Fitting a minibinder to an acidic helical surface

An acidic protein surface poses a chemical problem: its carboxylates are comfortable in water, and a binder that covers them has to offer something in exchange. The target here was a DUF1090 domain-containing protein from Luteibacter anthropi, whose helices present aspartates and glutamates among a few nonpolar side chains. Every structure and effect below was computed, by comparing predicted interfaces, and none was measured.

The target sequence: MMFALIVASSAATAQSGGCDAKRQVIEGEIAYARAHANPARVQGLQRALAEVEAHCTDESLRSDAAKKISKAQDKLAKKQLDLKEARDQGKSPEKITERQRKVDDAHAELEQAIMDAK

The starting 72-residue minibinder: MGKTARKRLIKLKAIVERKLQSSGYSPYSRINLQRISKRLDEIDEADLSDEEAQARLRGLKRMLEKIIEENQ

Computed backbone of the complex, before any changes:
Amino acid sequence: MMFALIVASSAATAQSGGCDAKRQVIEGEIAYARAHANPARVQGLQRALAEVEAHCTDESLRSDAAKKISKAQDKLAKKQLDLKEARDQGKSPEKITERQRKVDDAHAELEQAIMDAK
Amino acid sequence: MGKTARKRLIKLKAIVERKLQSSGYSPYSRINLQRISKRLDEIDEADLSDEEAQARLRGLKRMLEKIIEENQ
Repeated sequence: MMFALIVASSAATAQSGGCDAKRQVIEGEIAYARAHANPARVQGLQRALAEVEAHCTDESLRSDAAKKISKAQDKLAKKQLDLKEARDQGKSPEKITERQRKVDDAHAELEQAIMDAK
Repeated sequence: MGKTARKRLIKLKAIVERKLQSSGYSPYSRINLQRISKRLDEIDEADLSDEEAQARLRGLKRMLEKIIEENQ
């Protein structure tokens, strides 16, 4: 008795997969928005999909990812400096908390940019 | 990492796991919840100081908060 093995083809290519993956995420978001009767969200996602279809290349994806990470790193460094200066100047606890919140927001932005680049 | 960072990490992991079992999140939000879960495991396994771990956990917590807010 012979067992038929179905070999799942490995289709991972390092460059073309990024734009295809981005399209698939947007298409899934459109289906979700339609299922939840959110036509304004559908319209916004359809515009984003058209932008990807018209302009996404492996080069633009890498360039956009690098720019987002660099921008997020710069913003985090600035917010960390603002927090340090507020502490050094003896600002109120409320102002220190506000600065910490801005640092946390910048950190979240950086984590998102890094996660999106993978 | 120190006890403070570990307590925060355990709490965040529990919240993320509950949200991943929920049916209310979009596919993109679910991808990001999975990414946060993986990142938390990496921090748990890394040999970070308490200060380094807490800084990263604050960022991930803020990211989680934004996802929850967007999917109310």

Each round made replacements in the template, the best binder so far.

The first round made R58K and R62I in the binder's third helix, where the arginines formed salt bridges with the target's D104 and D105, respectively. Binding-wise, the variant was predicted to be severely impaired. No reliable pose emerged. Isoleucine cannot form a salt bridge and lysine has a shorter reach than arginine, so either could have contributed.

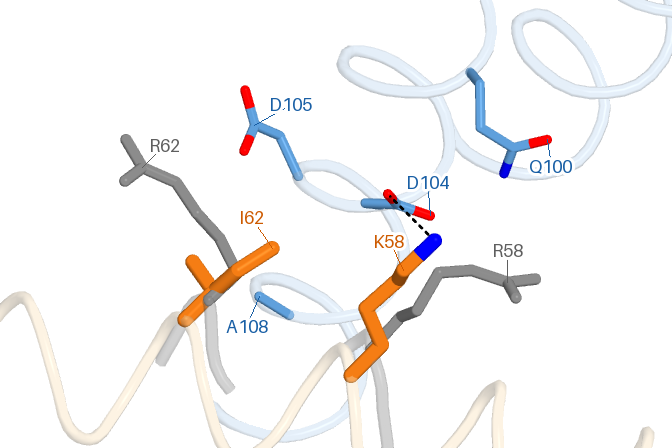
R58K and R62I near the target's D104, D105 and A108, with old side chains gray, new ones orange and target residues blue. These views use one predicted model apiece and draw its polar contacts as dashes; the text follows the consensus of the predictions, so the two can differ.

Round two made K19E and S37K in the first and second helices, where neither residue steadily touched the target. The predicted effect on affinity was beneficial, and this became the template. The new residues also stayed clear, but the binder's M63 gained packing against the target's A108 and E111. Any influence was presumably indirect.

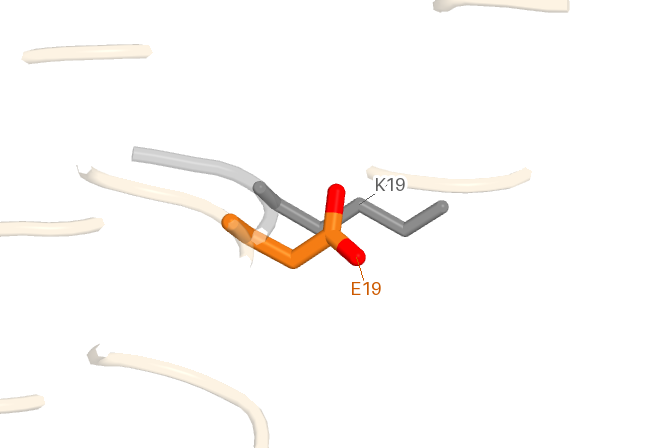
K19E, with no target residue close enough to draw.

Round three tried S26V and N32H. The binder's loop residue S26 hydrogen-bonded to the target's E29 and rested on Y32, while N32, in the second helix, hydrogen-bonded to the target's Q112. The variant was expected to bind less strongly than the template. Histidine kept its bond, but valine lost contact, and the binder's G24 lost a backbone hydrogen bond to the target's Y32. Removing the hydroxyl may have loosened the loop, despite new salt bridges elsewhere.

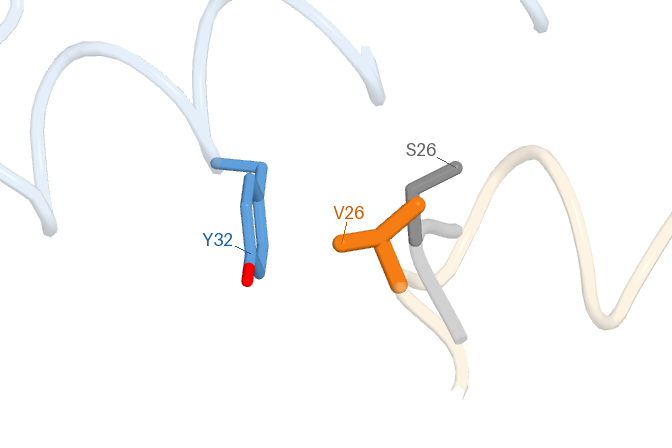
S26V beside the target's Y32, with the old binder laid onto the new pose.

Round four paired R35W with A55N. R35, in the second helix, formed a salt bridge with the target's D116, lay against M115 and hydrogen-bonded to its backbone. A55 grazed the target's H107. Modelled binding was badly impaired, with no convincing pose. Tryptophan offers nonpolar surface but no charge for D116, a plausible cost.

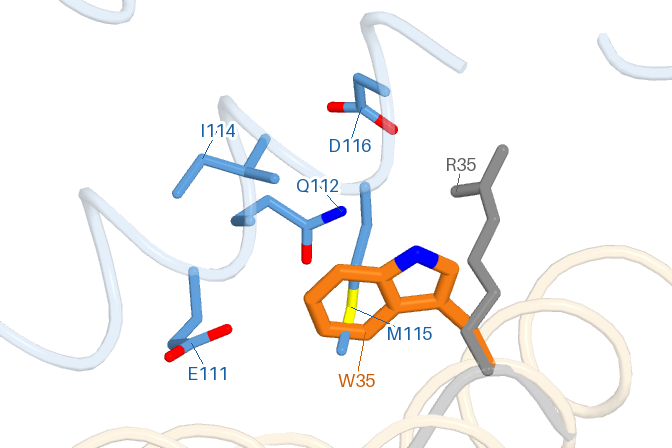
R35W near the target's M115 and D116, with the variant laid onto the earlier pose.

Round five combined N32H, at the Q112 contact, with R39Y. The binder's R39 paired with the target's E111 but sat near the like-charged K118. The computed effect on affinity was strongly detrimental. Histidine again held Q112, and tyrosine hydrogen-bonded to E111 and packed against M115 and K118. However, the binder's Y28 lost its hydrogen bonds to the target's Q112 and D116, suggesting that a good local fit came at a price elsewhere.

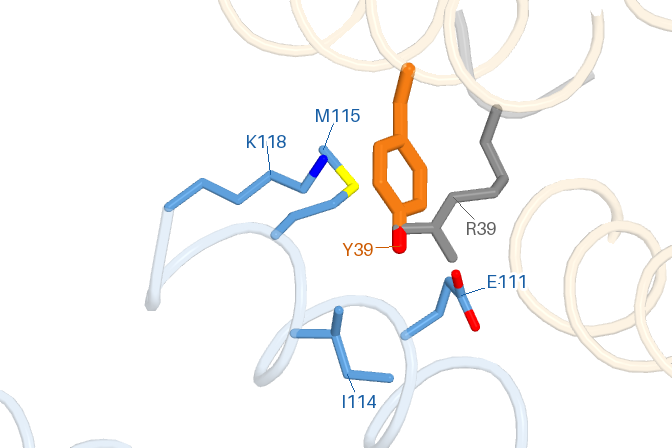
R39Y among the target's E111, M115 and K118.

Round six made P27M and M63Q. P27, opening the second helix, lay against the target's G28 and Y32. M63, in the third, nestled among A108, E111, Q112 and M115. The variant was predicted to bind far less strongly than the template and had no dependable pose. Losing proline's rigidity or putting an amide in methionine's place could each explain that.

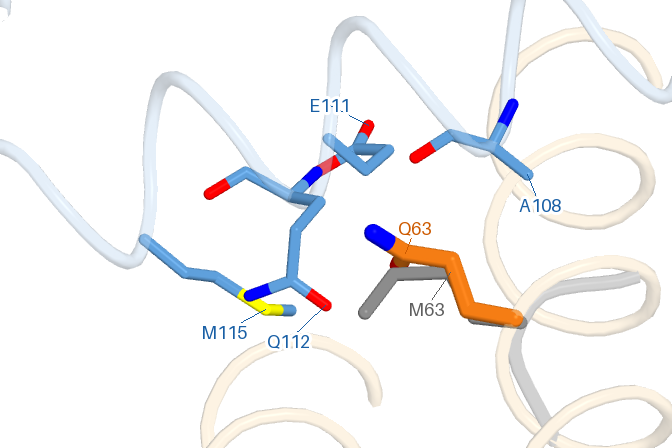
M63Q among the target's A108, E111, Q112 and M115, with the variant laid onto the earlier pose.

Round seven tried N32L and R62K, at the binder's hydrogen bond to Q112 and its salt bridge to D105. Predicted binding was greatly impaired, and the pose was uncertain. Leucine's side chain cannot hydrogen-bond, while lysine keeps the charge but lacks arginine's flat, branched tip.

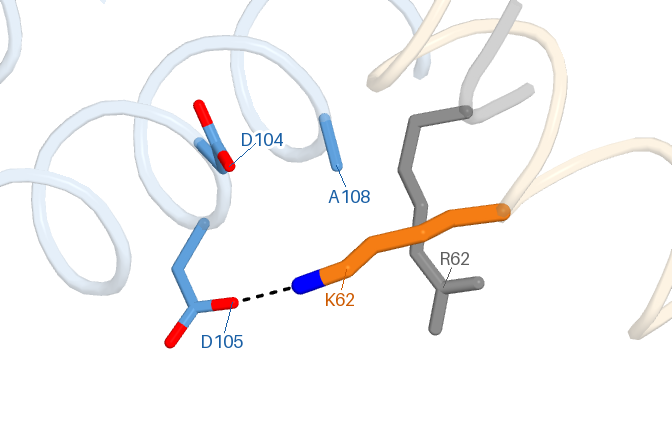
R62K near the target's D104, D105 and A108.

Round eight made S26I, at the loop's bond to E29, and L60Y, where a third-helix leucine leaned on the target's E111. The expected effect on affinity was very harmful. No pose could be trusted. Isoleucine, like valine, lacks serine's hydroxyl, though the bulky tyrosine may also have interfered.

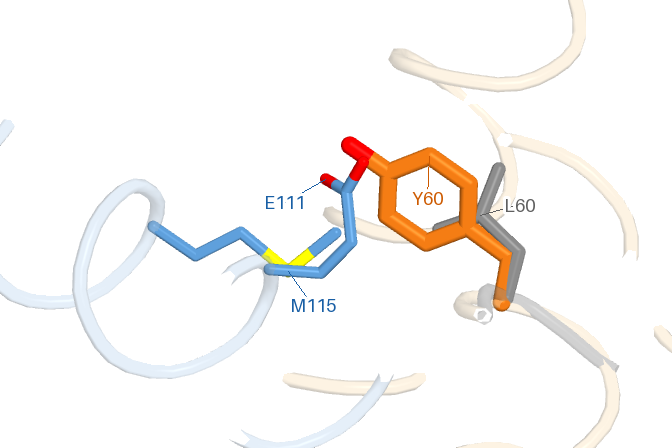
L60Y near the target's E111 and M115, with the variant laid onto the earlier pose.

Round nine made I31L and I43T in the second helix. I31 brushed the target's V25, and I43 had no lasting contact. The variant was predicted to bind more strongly than the template and took its place. The contacts were essentially unchanged and do not explain the gain.

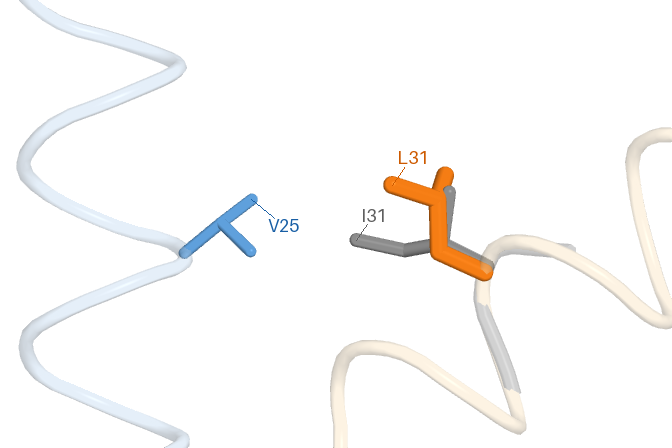
I31L beside the target's V25.

Round ten paired S26G with N32H, revisiting the bonds to the target's E29 and Q112. In the model, binding was heavily impaired. Glycine only skimmed E29 and Y32. Histidine kept its bond, but the binder's Y28 again lost those to Q112 and D116. A looser loop and a larger neighbour for Y28 are both possible causes.

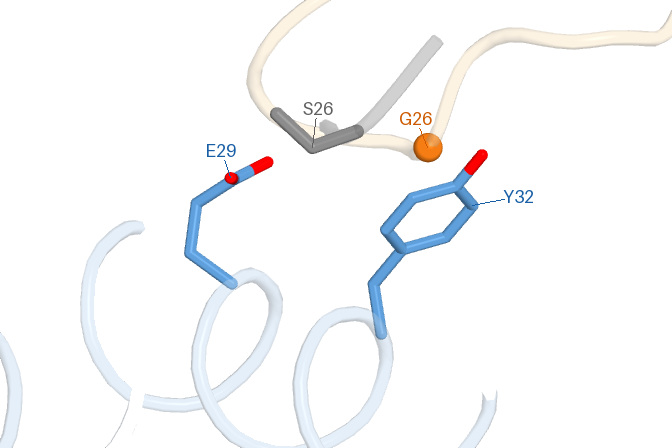
S26G near the target's E29 and Y32.

Round eleven tried P27E and I36V. The proline rested on the target's G28 and Y32, and I36, in the second helix, grazed M115. The predicted effect on affinity was sharply negative. Valine still grazed M115, but glutamate made no steady contact, and the binder's G24, S26 and Y28 lost hydrogen bonds to the target's Y32 and E29. Proline probably helps hold this corner in shape.

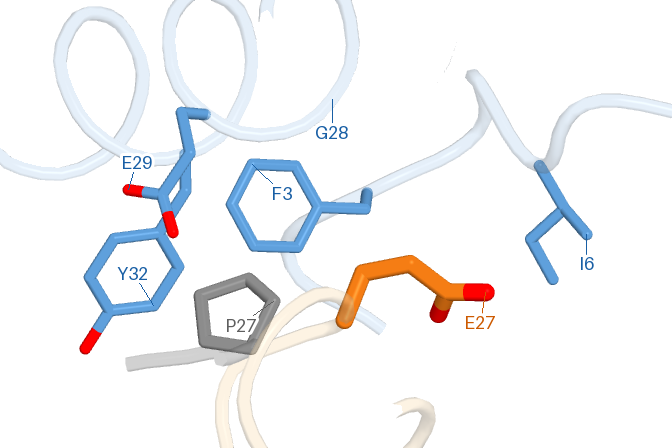
P27E near the target's G28, E29 and Y32.

Round twelve made S26Q and M63E, changing the loop's partner for E29 and the methionine packed between A108 and M115. The variant was expected to bind much less strongly than the template, and no credible pose appeared. Glutamine may be too long for the loop, and glutamate would bring negative charge beside the target's E111.

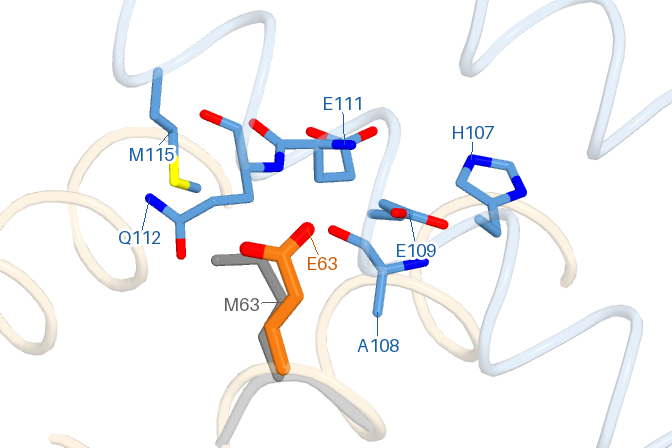
M63E among the target's A108, E111, Q112 and M115, with the variant laid onto the earlier pose.

Round thirteen tried Y28I and R58Y. The binder's Y28 spanned two target regions, packing on V25 and E29 while hydrogen-bonding to Q112 and D116. R58 paired with the target's D104. Computed binding was severely impaired. Isoleucine kept the V25 and E29 contacts and tyrosine lay against D104, but the side-chain hydrogen bonds and salt bridge were gone. Packing alone apparently could not compensate.

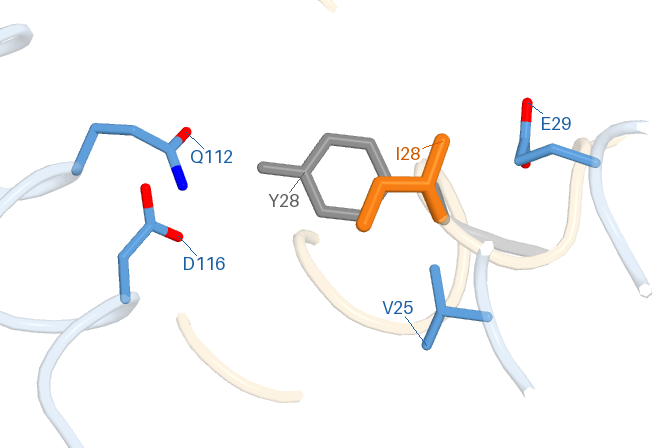
Y28I among the target's V25, E29, Q112 and D116.

Round fourteen made L31V, at the light contact with V25, and M63Y, at the patch around A108 and M115. The modelled effect on affinity was detrimental. Valine lost contact, and tyrosine packed only on Q112 and M115. The binder's Y28 and N32 lost their bonds to Q112, and Y28 its bond to D116, perhaps because a rigid ring fits less easily than methionine.

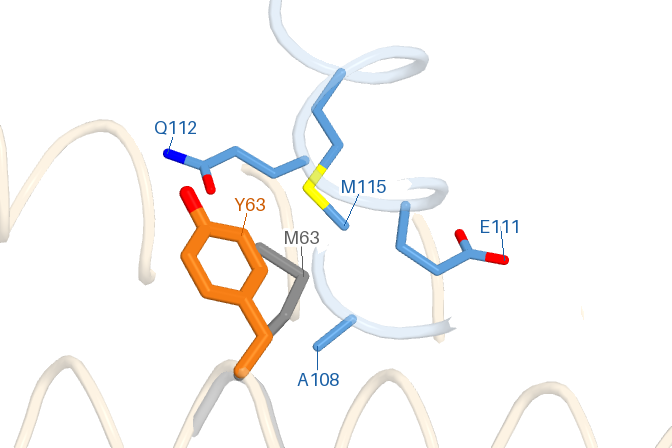
M63Y near the target's A108, E111, Q112 and M115.

Round fifteen paired P27D with R56Q. The proline sat against the target's G28 and Y32, while R56, in the third helix, brushed H107 and E111. The variant was predicted to bind far more weakly than the template. Neither new residue held a contact, and the same hydrogen bonds vanished as with P27E, again implicating the loss of proline.

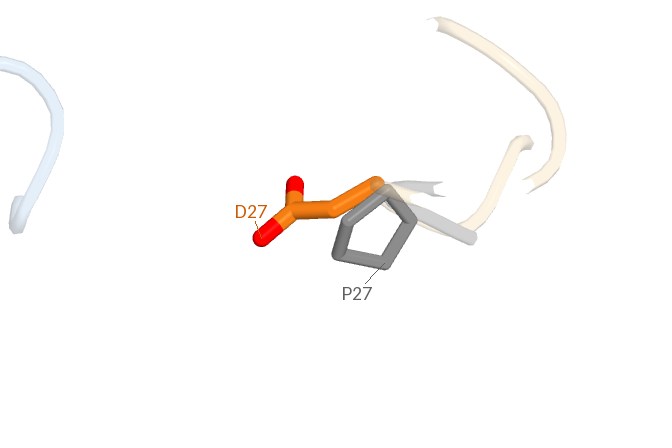
P27D, with the old binder laid onto the new pose and no target residue close enough to draw.

Round sixteen made R35I and R39N, replacing arginines that lay on the target's M115 and paired with D116 and E111. Predicted binding was drastically impaired, with no settled pose. Both replacements are shorter and neutral, so the second helix probably lost both reach and electrostatic attraction.

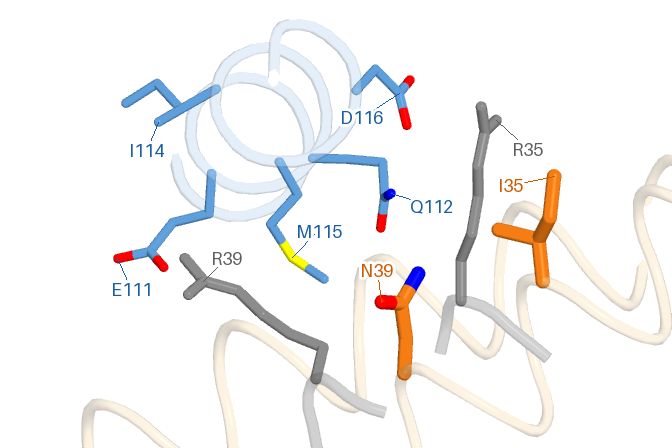
R35I and R39N near the target's E111, M115 and D116.

Round seventeen tried R56E and R62Y. R56 lightly touched the target's H107 and E111, and R62 paired with D105 while packing on D104 and A108. The expected effect on affinity was strongly detrimental. Tyrosine preserved the packing without the salt bridge, and glutamate sat near E111. Lost attraction and added repulsion probably combined.

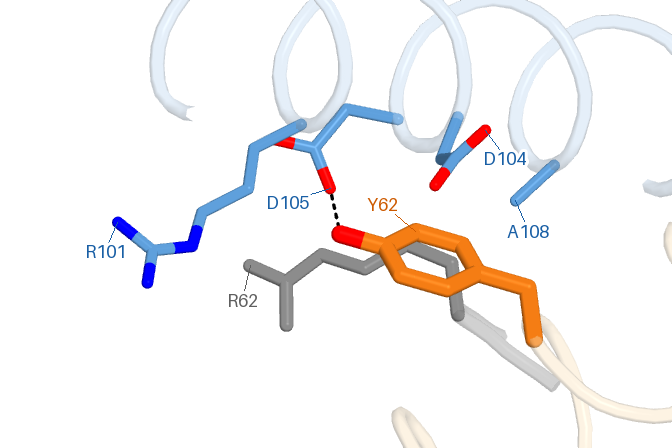
R62Y near the target's D104, D105 and A108.

Round eighteen made R56A, at the fringe by H107 and E111, and M63S, at the patch around A108 and M115. The variant was modelled as binding much less strongly than the template. Alanine just reached E111, and serine only skimmed A108 and E111, probably leaving methionine's space unfilled.

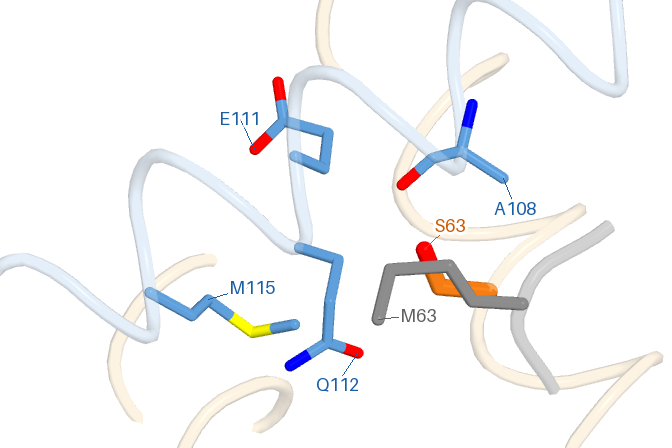
M63S near the target's A108, E111, Q112 and M115.

Round nineteen made S22E and G59A. S22, in the loop, had no steady contact, and G59, in the third helix, grazed the target's D104, H107 and A108. Binding was predicted to improve, and both replacements were kept. Glutamate stayed clear, while alanine packed on H107 and A108, although a few nearby contacts lapsed, including L60's with the target's E111. A methyl group may fill a small gap and steady the helix, but its effect was not isolated.

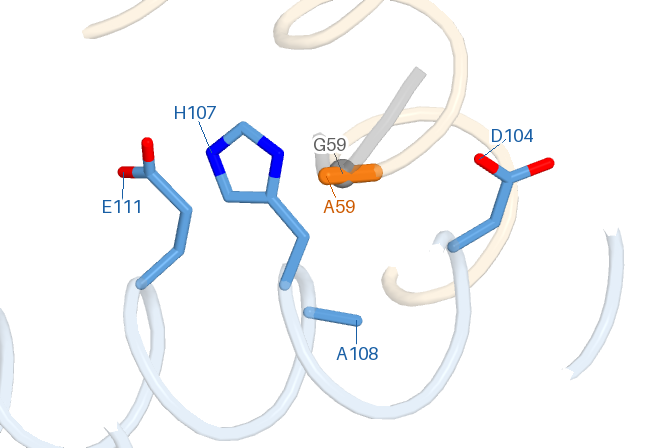
G59A beside the target's D104, H107 and A108.

That variant was the best overall, carrying K19E, S22E, I31L, S37K, I43T and G59A. It had a confidently modelled interface and was predicted to bind far better than the start.

The final sequence: MGKTARKRLIKLKAIVERELQESGYSPYSRLNLQRIKKRLDETDEADLSDEEAQARLRALKRMLEKIIEENQ

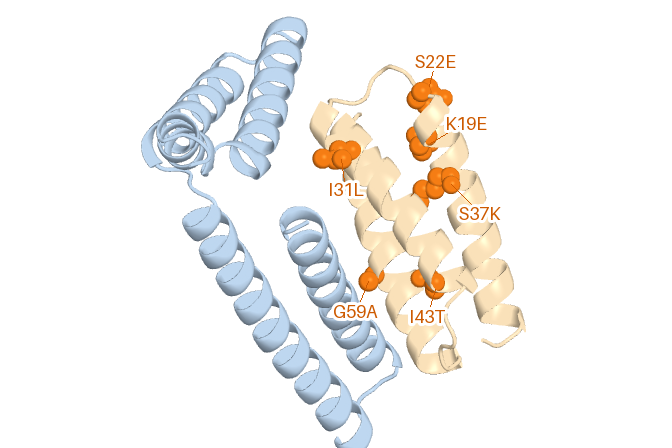
The final complex, with the target pale blue, the binder pale orange and side chains that differ from the start as orange spheres.

Since replacements always came in pairs, the lessons for single positions are inferences. The predictions favor binder arginines at 35, 39, 58 and 62, facing the target's D116, E111, D104 and D105. They favor a flexible, nonpolar methionine at 63 against the target's A108 and M115, with a small alanine at 59 against H107 and A108. At the other end, they favor the binder's S26 and P27 against the target's E29 and Y32, with Y28 and N32 supplying hydrogen bonds to Q112 and Y28 also reaching D116.

The predictions argue against trading those salt bridges for packing alone, putting polar or aromatic residues at 63, placing acids near the target's carboxylates, or disturbing the serine and proline. Every predicted gain left these established anchors in place and changed positions that had touched the target lightly or not at all.